# Designing a minibinder for HpaB

The target is the bacterial type III secretion protein HpaB.

Target sequence: MISRETANTLLEEFARQQEIGPLQLDEDNYCALASADDHVVHLRFDEGQGTFIAFGSIGALSGDEEVALRELRALLTANLMWQDTQGATITLAPESDTVLLQQMWLPEQATADKLDAFLQSFALSLDFWTQRCATLGDTVMESEQPFYVKV

Starting binder: SFSGMTAREVLSAIFEVRDDPSLSPAEKKALLEELGEALAEAMEREPVKWEVEPDFPADPSDLLAAQMKRKKRKKAQ

Co-folded model of the target and the binder:
């Protein structure tokens, strides 16, 4: 559990280590980072938990209700025990078809190096799930062989 | 045998190994240990390069649209 002042100090040190421009929380406890692959990682400092929450969009549900149902089932199953999400959680933005990935940062010691490792891992998960989310509605069987349960 | 794979490719392989019903638990354990090492190596080889993203809206329901506007703005530069 860290203070807002410590959180800003971590962001400043991280920005210095990465050789990027100044980085600090705004009045909403928020900042954002972009990767060279055009994924945006959003950071919010949660004062209640005293840590960062990373989040970002990975896609949108289909407008077709049958496809959206399949997508939702797959997304909820992916959250099982957080193994397939690398510790993150897949959810929807409020009153929206926008699919999000989110993850709370829970370090044993809050250092800029560990923040970087967390962000690296989250960015990888964001990239992976962005591509995977785009194909979740494609459950058509293309084999002439009997369907086998994928468990 | 996972040398040279990108981090994305290693993650895909991890997912496929976990879901493969033809693999025994011992085979899955061995493959996942090798893939875990390959993942760490891939991430160290090509770390994400960051830049600060000013003026990005924080409303979760607007993130996808805002990301698409950002991509158009960057291509115009």
């Amino acid at each position: 559990m860290i203070s807002r002042e410590t959180a800003n100090t971590l962001l400043e040190e991280f920005a210095r280590q990465q050789e990027i421009g100044p980085l600090q929380l705004d009045e909403d406890n928020y900042c954002a980072l972009a990767s060279a692959d055009d994924h945006v990682v959003h950071l919010r400092f949660d004062e209640g938990q005293g840590t960062f929450i990373a989040f970002g969009s990975i896609g949108a549900l289909s407008g077709d209700e049958e496809v959206a149902l399949r997508e939702l089932r797959a997304l909820l199953t992916a959250n099982l025990m957080w193994q397939d999400t690398q510790g993150a959680t897949i959810t929807l933005a409020p009153e929206s078809d926008t699919v999000l990935l989110q993850q709370m940062w829970l370090p044993e010691q809050a250092t800029a190096d560990k923040l970087d490792a967390f962000l690296q891992s989250f960015a990888l998960s964001l990239d992976f799930w962005t591509q995977r989310c785009a194909t979740l509605g494609d459950t058509v069987m293309e084999s002439e062989q009997p369907f086998y349960v994928k468990v | 045998s996972f040398s040279g794979m990108t981090a994305r490719e290693v993650l895909s392989a991890i997912f496929e190994v976990r879901d493969d019903p033809s693999l025994s638990p011992a085979e899955k354990k061995a493959l996942l240990e090798e893939l875990g090492e390959a993942l760490a190596e891939a991430m160290e080889r090509e770390p994400v390069k960051w830049e600060v993203e000013p003026d990005f809206p924080a409303d979760p329901s607007d993130l996808l649209a805002a990301q698409m506007k950002r991509k158009k703005r960057k291509k115009a530069q």

All structures and binding effects here are computed predictions, and experiments might show something different.

1. What do A7K/F15R/V48P, in the binder's first helix and a loop, do to the starting design? Prediction: binding is reduced. The helix gains positive charge and the loop a rigid proline, but neither design can be placed reliably on HpaB, so contacts cannot explain the difference. The starting design remains the reference, the best design so far.

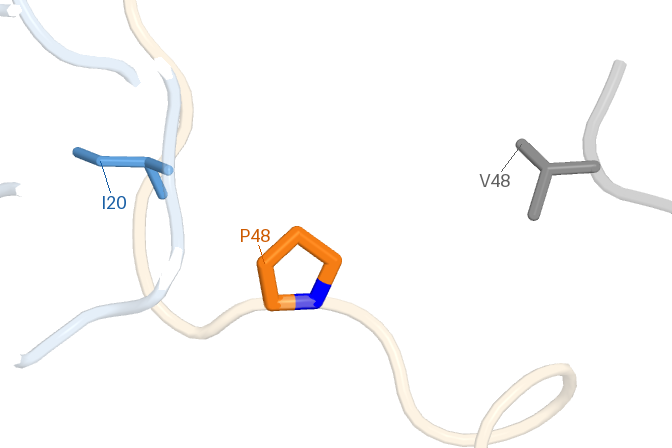
V48P near target Ile20, with the old binder overlaid on the new pose; the old side chain is gray, the new one orange and target residues blue. The close-ups each come from a single predicted structure, whose polar contacts are dashed; only those that persist from model to model count as bonds in the text.

2. What about D19R/P57K, in the first and third helices? Prediction: binding is greatly improved. The binder now takes a well-defined position, with Arg19 forming a salt bridge to target Asp84. Binder Lys57 pairs with target Asp26 and Asp28 and rests against Tyr30. Both new positive charges meet acidic patches, so either or both could be responsible. This variant becomes the reference.

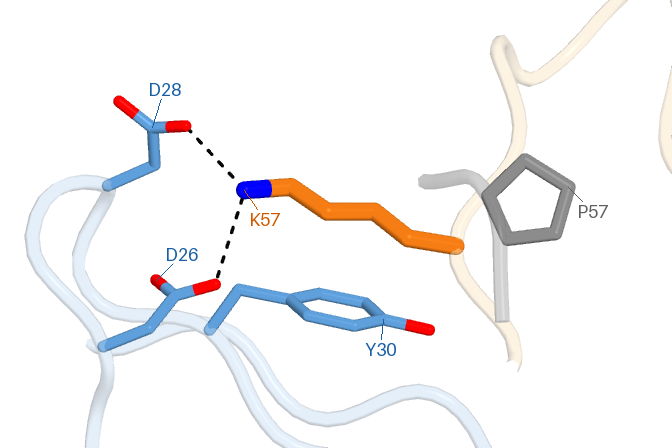
P57K with target Asp26, Asp28 and Tyr30.

3. How does the binder respond to F15K/W50I, in the first helix and the strand? Prediction: binding is sharply reduced, and the variant has no reliable placement. In the reference, binder Phe15 lies against target Asp84, Phe128, Trp129 and Arg132, while binder Trp50 fills a largely hydrophobic pocket that includes target Phe14, Leu33, Val41 and Leu119. Losing either aromatic ring could plausibly remove an anchor. Neither edit is kept.

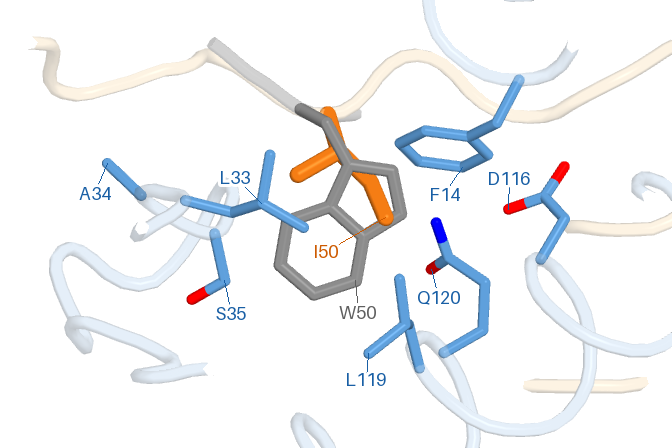
W50I with target Phe14, Leu33, Ala34, Ser35, Asp116, Leu119 and Gln120.

4. What follows from R8H/V17E/R70I, in the first and third helices? Prediction: binding is reduced. Binder His8 touches target Phe128 and Gln131 but lacks the arginine's salt bridge to Asp127. Binder Glu17 gives up the valine's packing against target Phe147 and Tyr148, and binder Ile70 loses a salt bridge to target Asp38. Any of these losses could matter, and the reference stands.

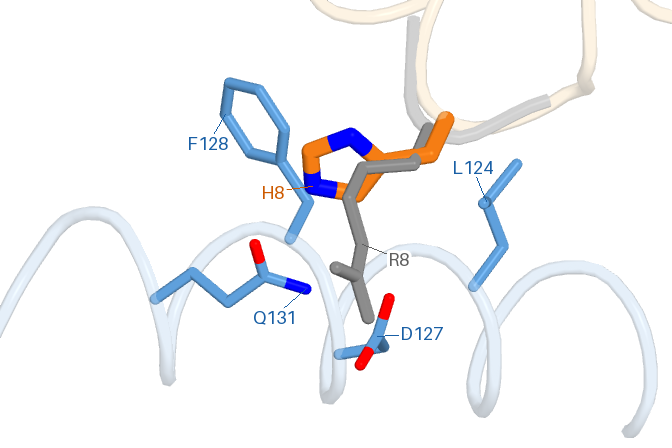
R8H with target Leu124, Asp127, Phe128 and Gln131.

5. What happens with L11M/F15L, both in the first helix? Prediction: binding is essentially unchanged. Binder Met11 still meets target Leu124 and Phe128, though no longer Gln86, and binder Leu15 reaches the same residues as the phenylalanine did. This suggests that a hydrophobic side chain can serve at position 15 without being aromatic. The edits are not carried forward.

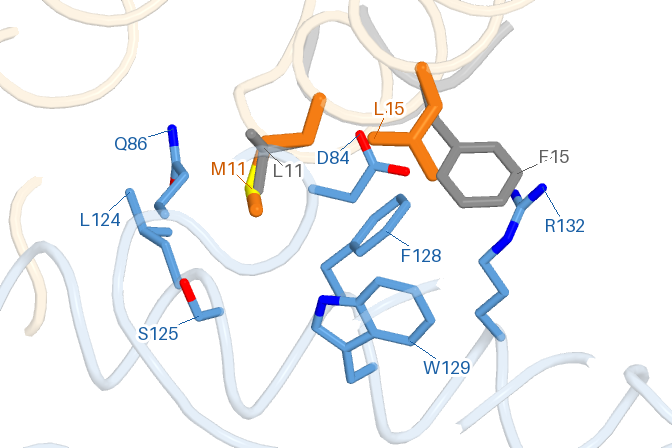
L11M and F15L with target residues including Asp84, Gln86, Leu124, Phe128, Trp129 and Arg132.

6. How does L23M/W50I/F56T fare, spanning a loop, the strand and the third helix? Prediction: binding is greatly reduced, with no dependable bound arrangement. In the reference, binder Leu23 touches target Tyr148, and binder Phe56 lies against target Val40 and His42. Ile50 again accompanies a loss of placement, hinting that it fills the pocket poorly, although it is not tested alone. The reference stays.

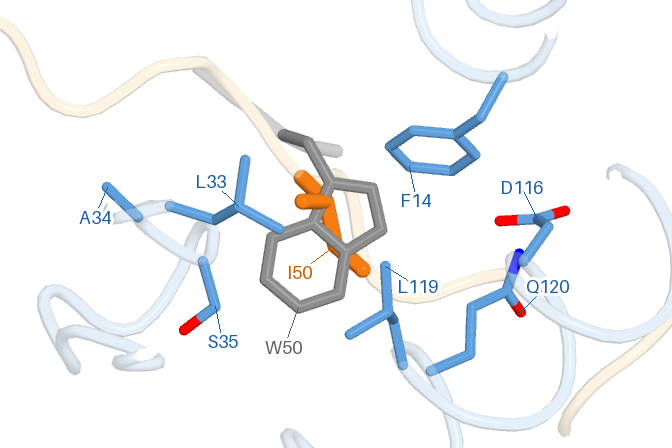
W50I among target Phe14, Leu33, Ala34, Ser35, Asp116, Leu119 and Gln120.

7. What is the effect of R18L/P47S, in the first helix and a loop? Prediction: a large reduction in binding. Binder Leu18 stays beside target Gln83 and Asp84, but cannot reproduce the arginine's hydrogen bond to the Gln83 backbone or its salt bridge to Asp84. Binder residue 47 only grazes target Gln120 either way. The lost polar contacts are a likely cause, though removing proline may also loosen the loop. Both edits are dropped.

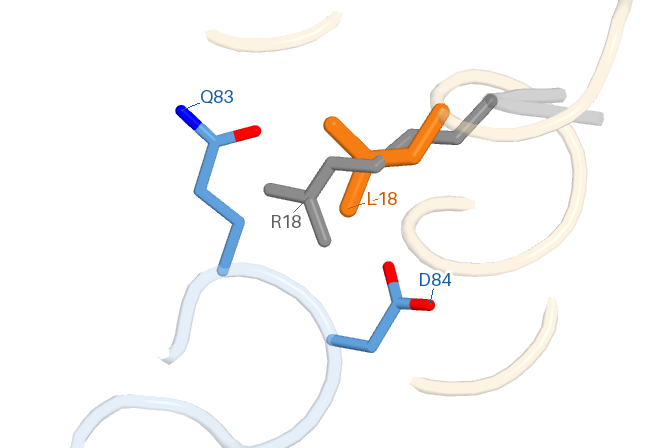
R18L with target Gln83 and Asp84.

8. What do P60Q/Q67R/K74R do in the third helix and the tail beyond it? Prediction: binding is improved. Binder Pro60 only brushes the target, whereas Gln60 settles against target Tyr30, and neighboring binder Asp59 gains a hydrogen bond to target His42. Neither new arginine holds a steady contact. Replacing a proline within a helix may be the useful change, but the edits are not separated. All three enter the reference.

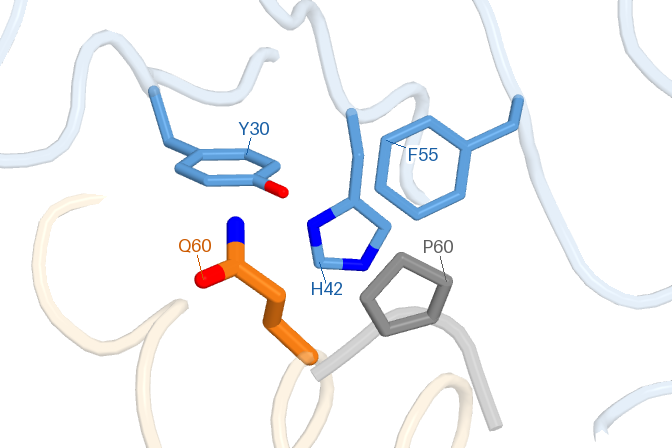
P60Q with target Tyr30, His42 and Phe55, the old binder overlaid on the new pose.

9. What comes of W50F/L64R, in the strand and third helix? Prediction: binding is strongly reduced. Binder Phe50 remains in the pocket against target Phe14, Leu33 and Leu119, but loses the tryptophan's reach to Gln18, Ala34 and Val41. Binder Arg64 abandons the leucine's packing against target Tyr30 and Phe55, and binder Lys57 loses its salt bridge to target Asp26. Either edit could be responsible, and the variant is set aside.

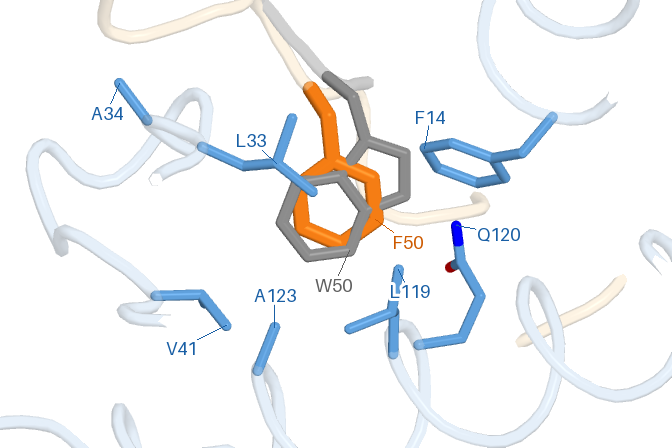
W50F with target Phe14, Leu33, Ala34, Val41, Leu119, Gln120 and Ala123.

10. And F15I/W50F, in the first helix and the strand? Prediction: binding is improved. Binder Ile15 keeps the phenylalanine's partners, including target Phe128 and Trp129, while binder Phe50 makes the same contacts as in variant 9. Phenylalanine therefore appears to suit the pocket, which points to L64R as the likelier problem there. The contacts do not show which edit brings the gain here, and both join the reference.

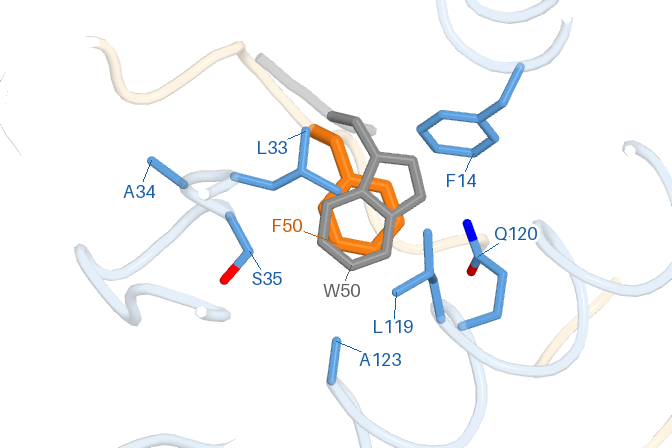
W50F with target Phe14, Leu33, Ala34, Ser35, Leu119, Gln120 and Ala123.

11. What changes with A40P/V48I, in the second helix and the following loop? Prediction: binding is about unchanged. Binder residue 40 has no lasting target contact in either form. Binder Ile48 preserves the backbone hydrogen bond to target Gln120 and shifts some packing from Gln120 to Leu124. The extra methyl group seems tolerated here, but the reference keeps Ala40 and Val48.

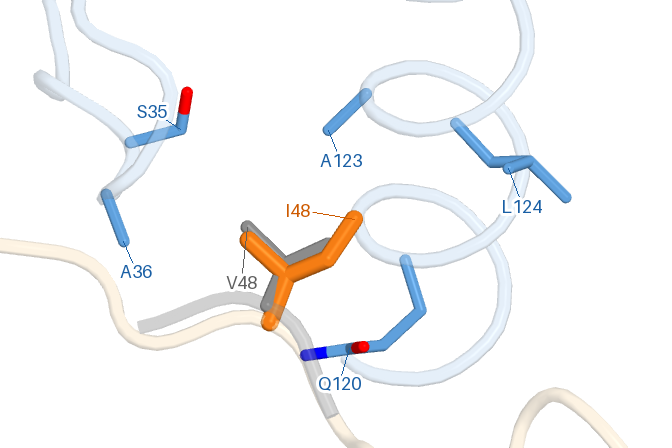
V48I with target Ser35, Ala36, Gln120, Ala123 and Leu124.

12. How does E9L/F50I play out in the first helix and the strand? Prediction: binding is greatly reduced, and the binder's position becomes uncertain. Binder Glu9 has no stable target partner in the reference, whereas Phe50 occupies the hydrophobic pocket. Every variant with Ile50 has now lost its placement, suggesting that a short, branched side chain cannot replace a broad ring there. The reference is retained.

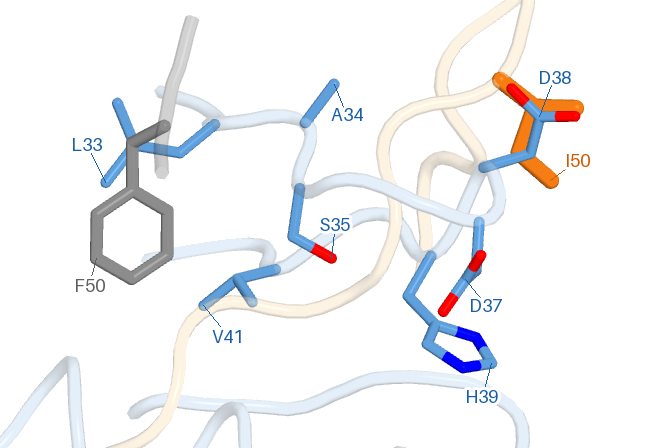
F50I, overlaid on the earlier design's pose, with target Leu33, Ala34, Ser35, Asp37, Asp38, His39 and Val41.

13. What about S12Q/V48I/D55V, in the first helix and the loops flanking the strand? Prediction: binding is sharply reduced. Binder Gln12 adds a hydrogen bond to target Arg132, binder Val55 newly touches target Tyr30, and binder Ile48 keeps its backbone hydrogen bond. Elsewhere, however, binder Phe2, Ala13 and Val17 lose their packing against target Phe147 or Tyr148. Those losses may outweigh the local gains. None of the edits is kept.

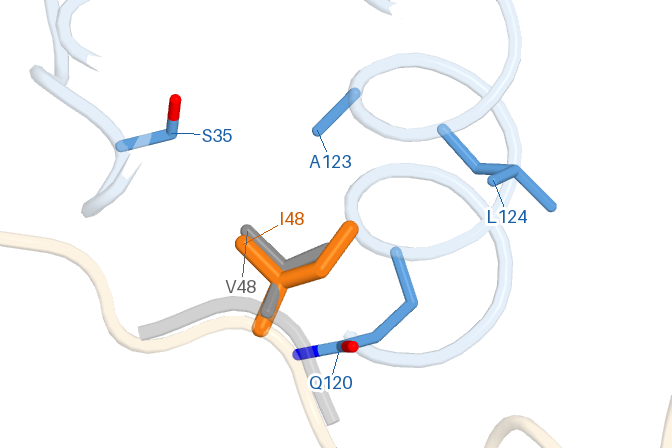
V48I with target Ser35, Gln120, Ala123 and Leu124.

14. What results from F50W/E53I, in and just after the strand? Prediction: binding is reduced. Binder Trp50 recovers its wider reach in the pocket, and binder Ile53 keeps the backbone pairing with target Ala32 while adding contact with Ala34 and Val40. Yet binder Lys57 loses its salt bridge to target Asp28, and binder Asp59 its hydrogen bond to target His42. Extra packing here may come at the third helix's expense. The reference holds.

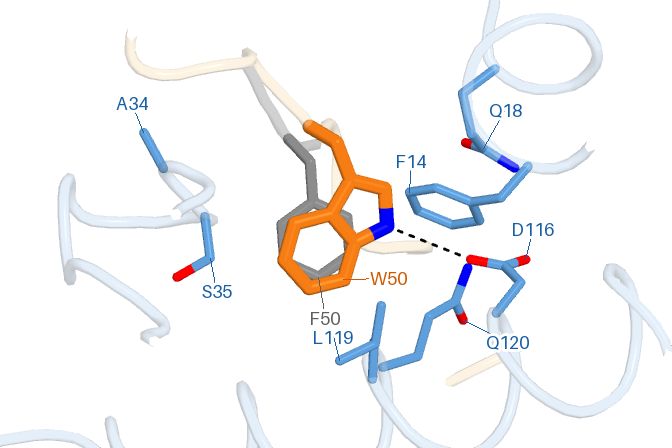
F50W with target Phe14, Gln18, Ala34, Ser35, Asp116, Leu119 and Gln120.

15. Where does L11M/R18K/R67E, in the first and third helices, lead? Prediction: binding is greatly reduced. Binder Met11 loses target Gln86, as it did without apparent cost in variant 5. Binder Lys18 keeps the hydrogen bond to target Gln83 but not the packing, and binder Glu67 only skims target Arg44. Binder Ser12 and Ile15 also lose contact with target Phe128 and Trp129, respectively, so the first helix may sit less snugly. The edits are discarded.

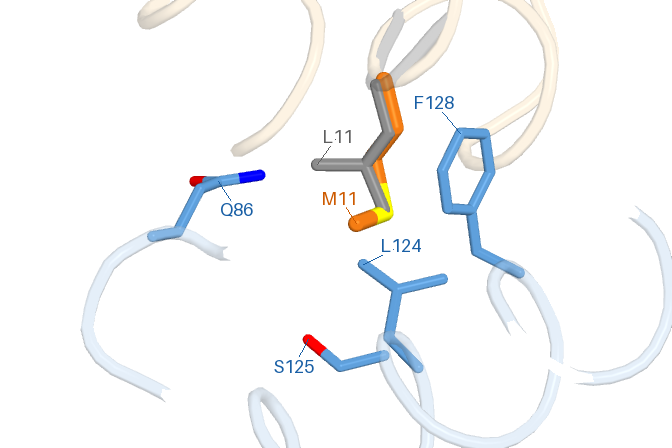
L11M with target Gln86, Leu124, Ser125 and Phe128.

16. What do I14M/V17I/M43N do in the first two helices? Prediction: binding is improved. Binder residue 14 still only brushes target Gln86, and binder residue 17 still rests on target Tyr148. Binder Asn43 trades the methionine's packing against target Gln120 and Ser121 for a hydrogen bond to Gln120, while binder Arg18 regains a salt bridge to target Asp84 that was lost in variant 10. These polar contacts may explain the gain. All three edits pass into the reference.

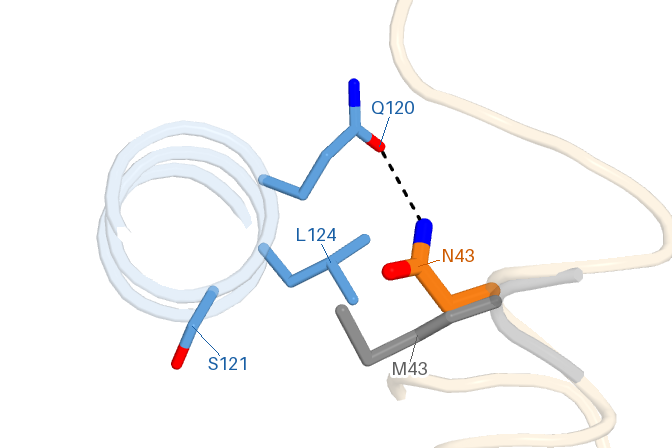
M43N with target Gln120, Ser121 and Leu124.

17. How does V48I/F56I, in a loop and the third helix, compare? Prediction: a large reduction in binding. Binder Phe56 covers target Tyr30, Cys31 and Ala32, whereas isoleucine meets Ala32 and Val40. Binder Ile48 keeps its backbone hydrogen bond to target Gln120 but stops packing against it, and binder Asn43 loses its hold on target Gln120 and Leu124. Either site could account for the drop, and neither edit is adopted.

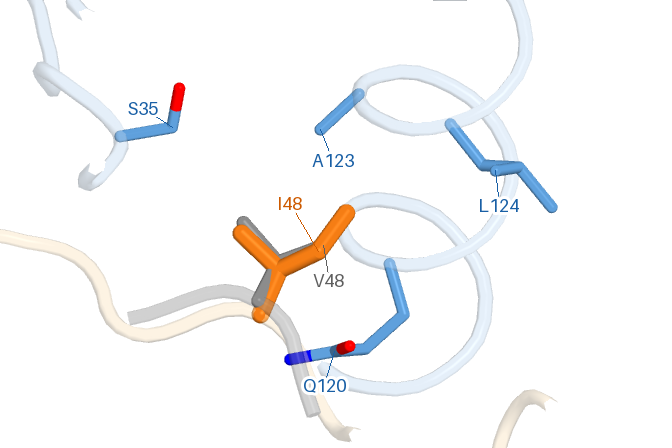
V48I beside target Ser35, Gln120, Ala123 and Leu124.

18. What happens with V48I/L64R/R70F, in the same loop and helix? Prediction: binding is strongly reduced. Binder Arg64 again forfeits target Tyr30 and Phe55, an aromatic surface that probably prefers leucine. Binder Phe70 finds no steady partner, where arginine lightly touched target Glu95. Binder Asn43 again loses its contacts, so Ile48, tolerated alongside Met43 in variant 11, may fit less well with asparagine. The reference stays.

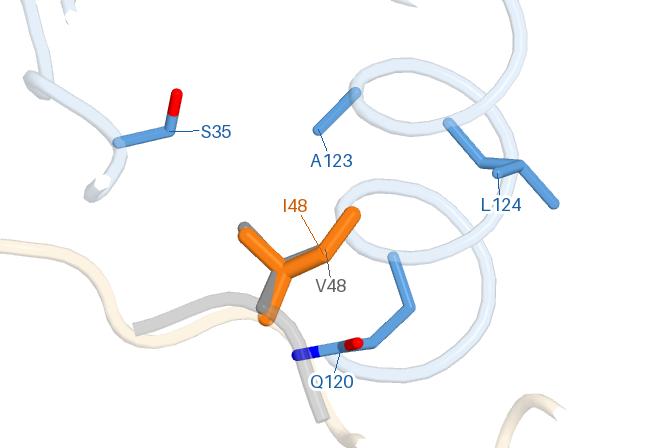
V48I and target Ser35, Gln120, Ala123 and Leu124.

19. What is the effect of N43M/R70F, in the second and third helices? Prediction: binding is greatly reduced. Binder Met43 restores packing against target Gln120 and Ser121 but gives up the hydrogen bond, and binder Phe70 again makes no lasting contact. Binder Ile17 also loses target Tyr148. This fits a useful role for Asn43, although removing positive charge at position 70, near an acidic target residue, may contribute. Neither edit is kept.

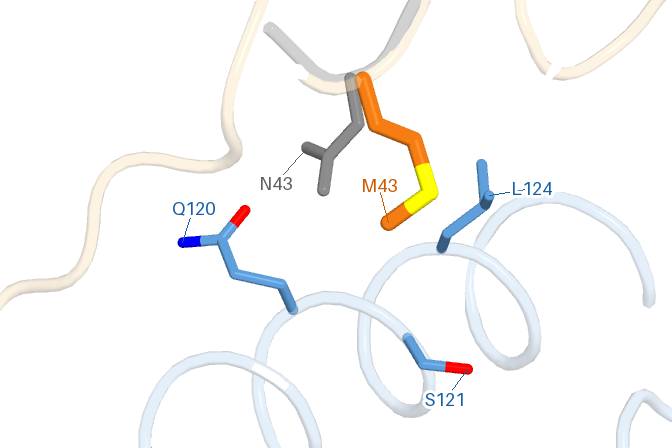
N43M with target Gln120, Ser121 and Leu124.

The best design overall is variant 16, which carries I14M/F15I/V17I/D19R/M43N/W50F/P57K/P60Q/Q67R/K74R. Its predicted binding is greatly improved over the start, and its interface is modelled with confidence.

Final binder: SFSGMTAREVLSAMIEIRRDPSLSPAEKKALLEELGEALAEANEREPVKFEVEPDFKADQSDLLAARMKRKKRRKAQ

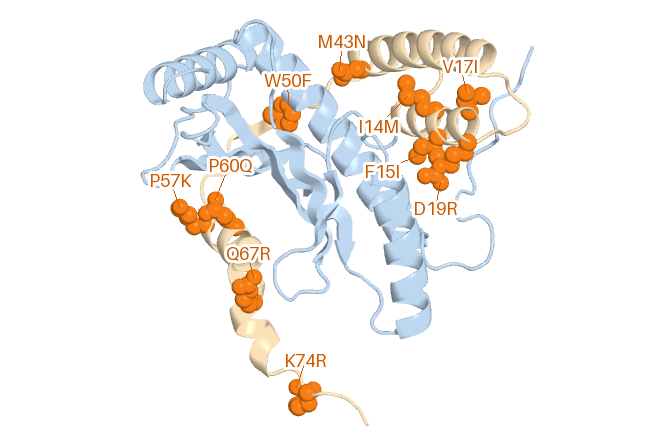
The final complex, with HpaB pale blue, the binder pale orange and side chains that differ from the start as orange spheres.

Against HpaB, the predictions favor positive charges facing the target's acidic patches. Binder Arg18 and Arg19 pair with target Asp84, binder Lys57 with target Asp26 and Asp28, and binder Arg8 with target Asp127. Along the first helix, they also favor hydrophobic side chains at binder positions 11 and 15, against the target's Phe128 and Trp129 patch, and at binder position 17, against target Tyr148.

In the middle of the binder, the predictions favor an aromatic ring at position 50 for the pocket formed by target Phe14, Leu33, Leu119 and Ala123, and phenylalanine appears sufficient. Beside it, binder residues 51 and 53 pair backbone to backbone with target Ala34 and Ala32, while binder Asn43 and the Val48 backbone hydrogen-bond to target Gln120. In the third helix, binder Phe56, Gln60, Leu63 and Leu64 cover the surface around target Tyr30 and Phe55, and binder Asp59 hydrogen-bonds to target His42.

The binder changes to avoid are isoleucine at 50, arginine at 64, and replacement of Arg18, Phe56 or Arg70. Each appears only in variants with reduced predicted binding, though always alongside other edits. Added contacts are no guarantee either: predicted binding can fall when a local gain comes with lost packing or polar contacts elsewhere.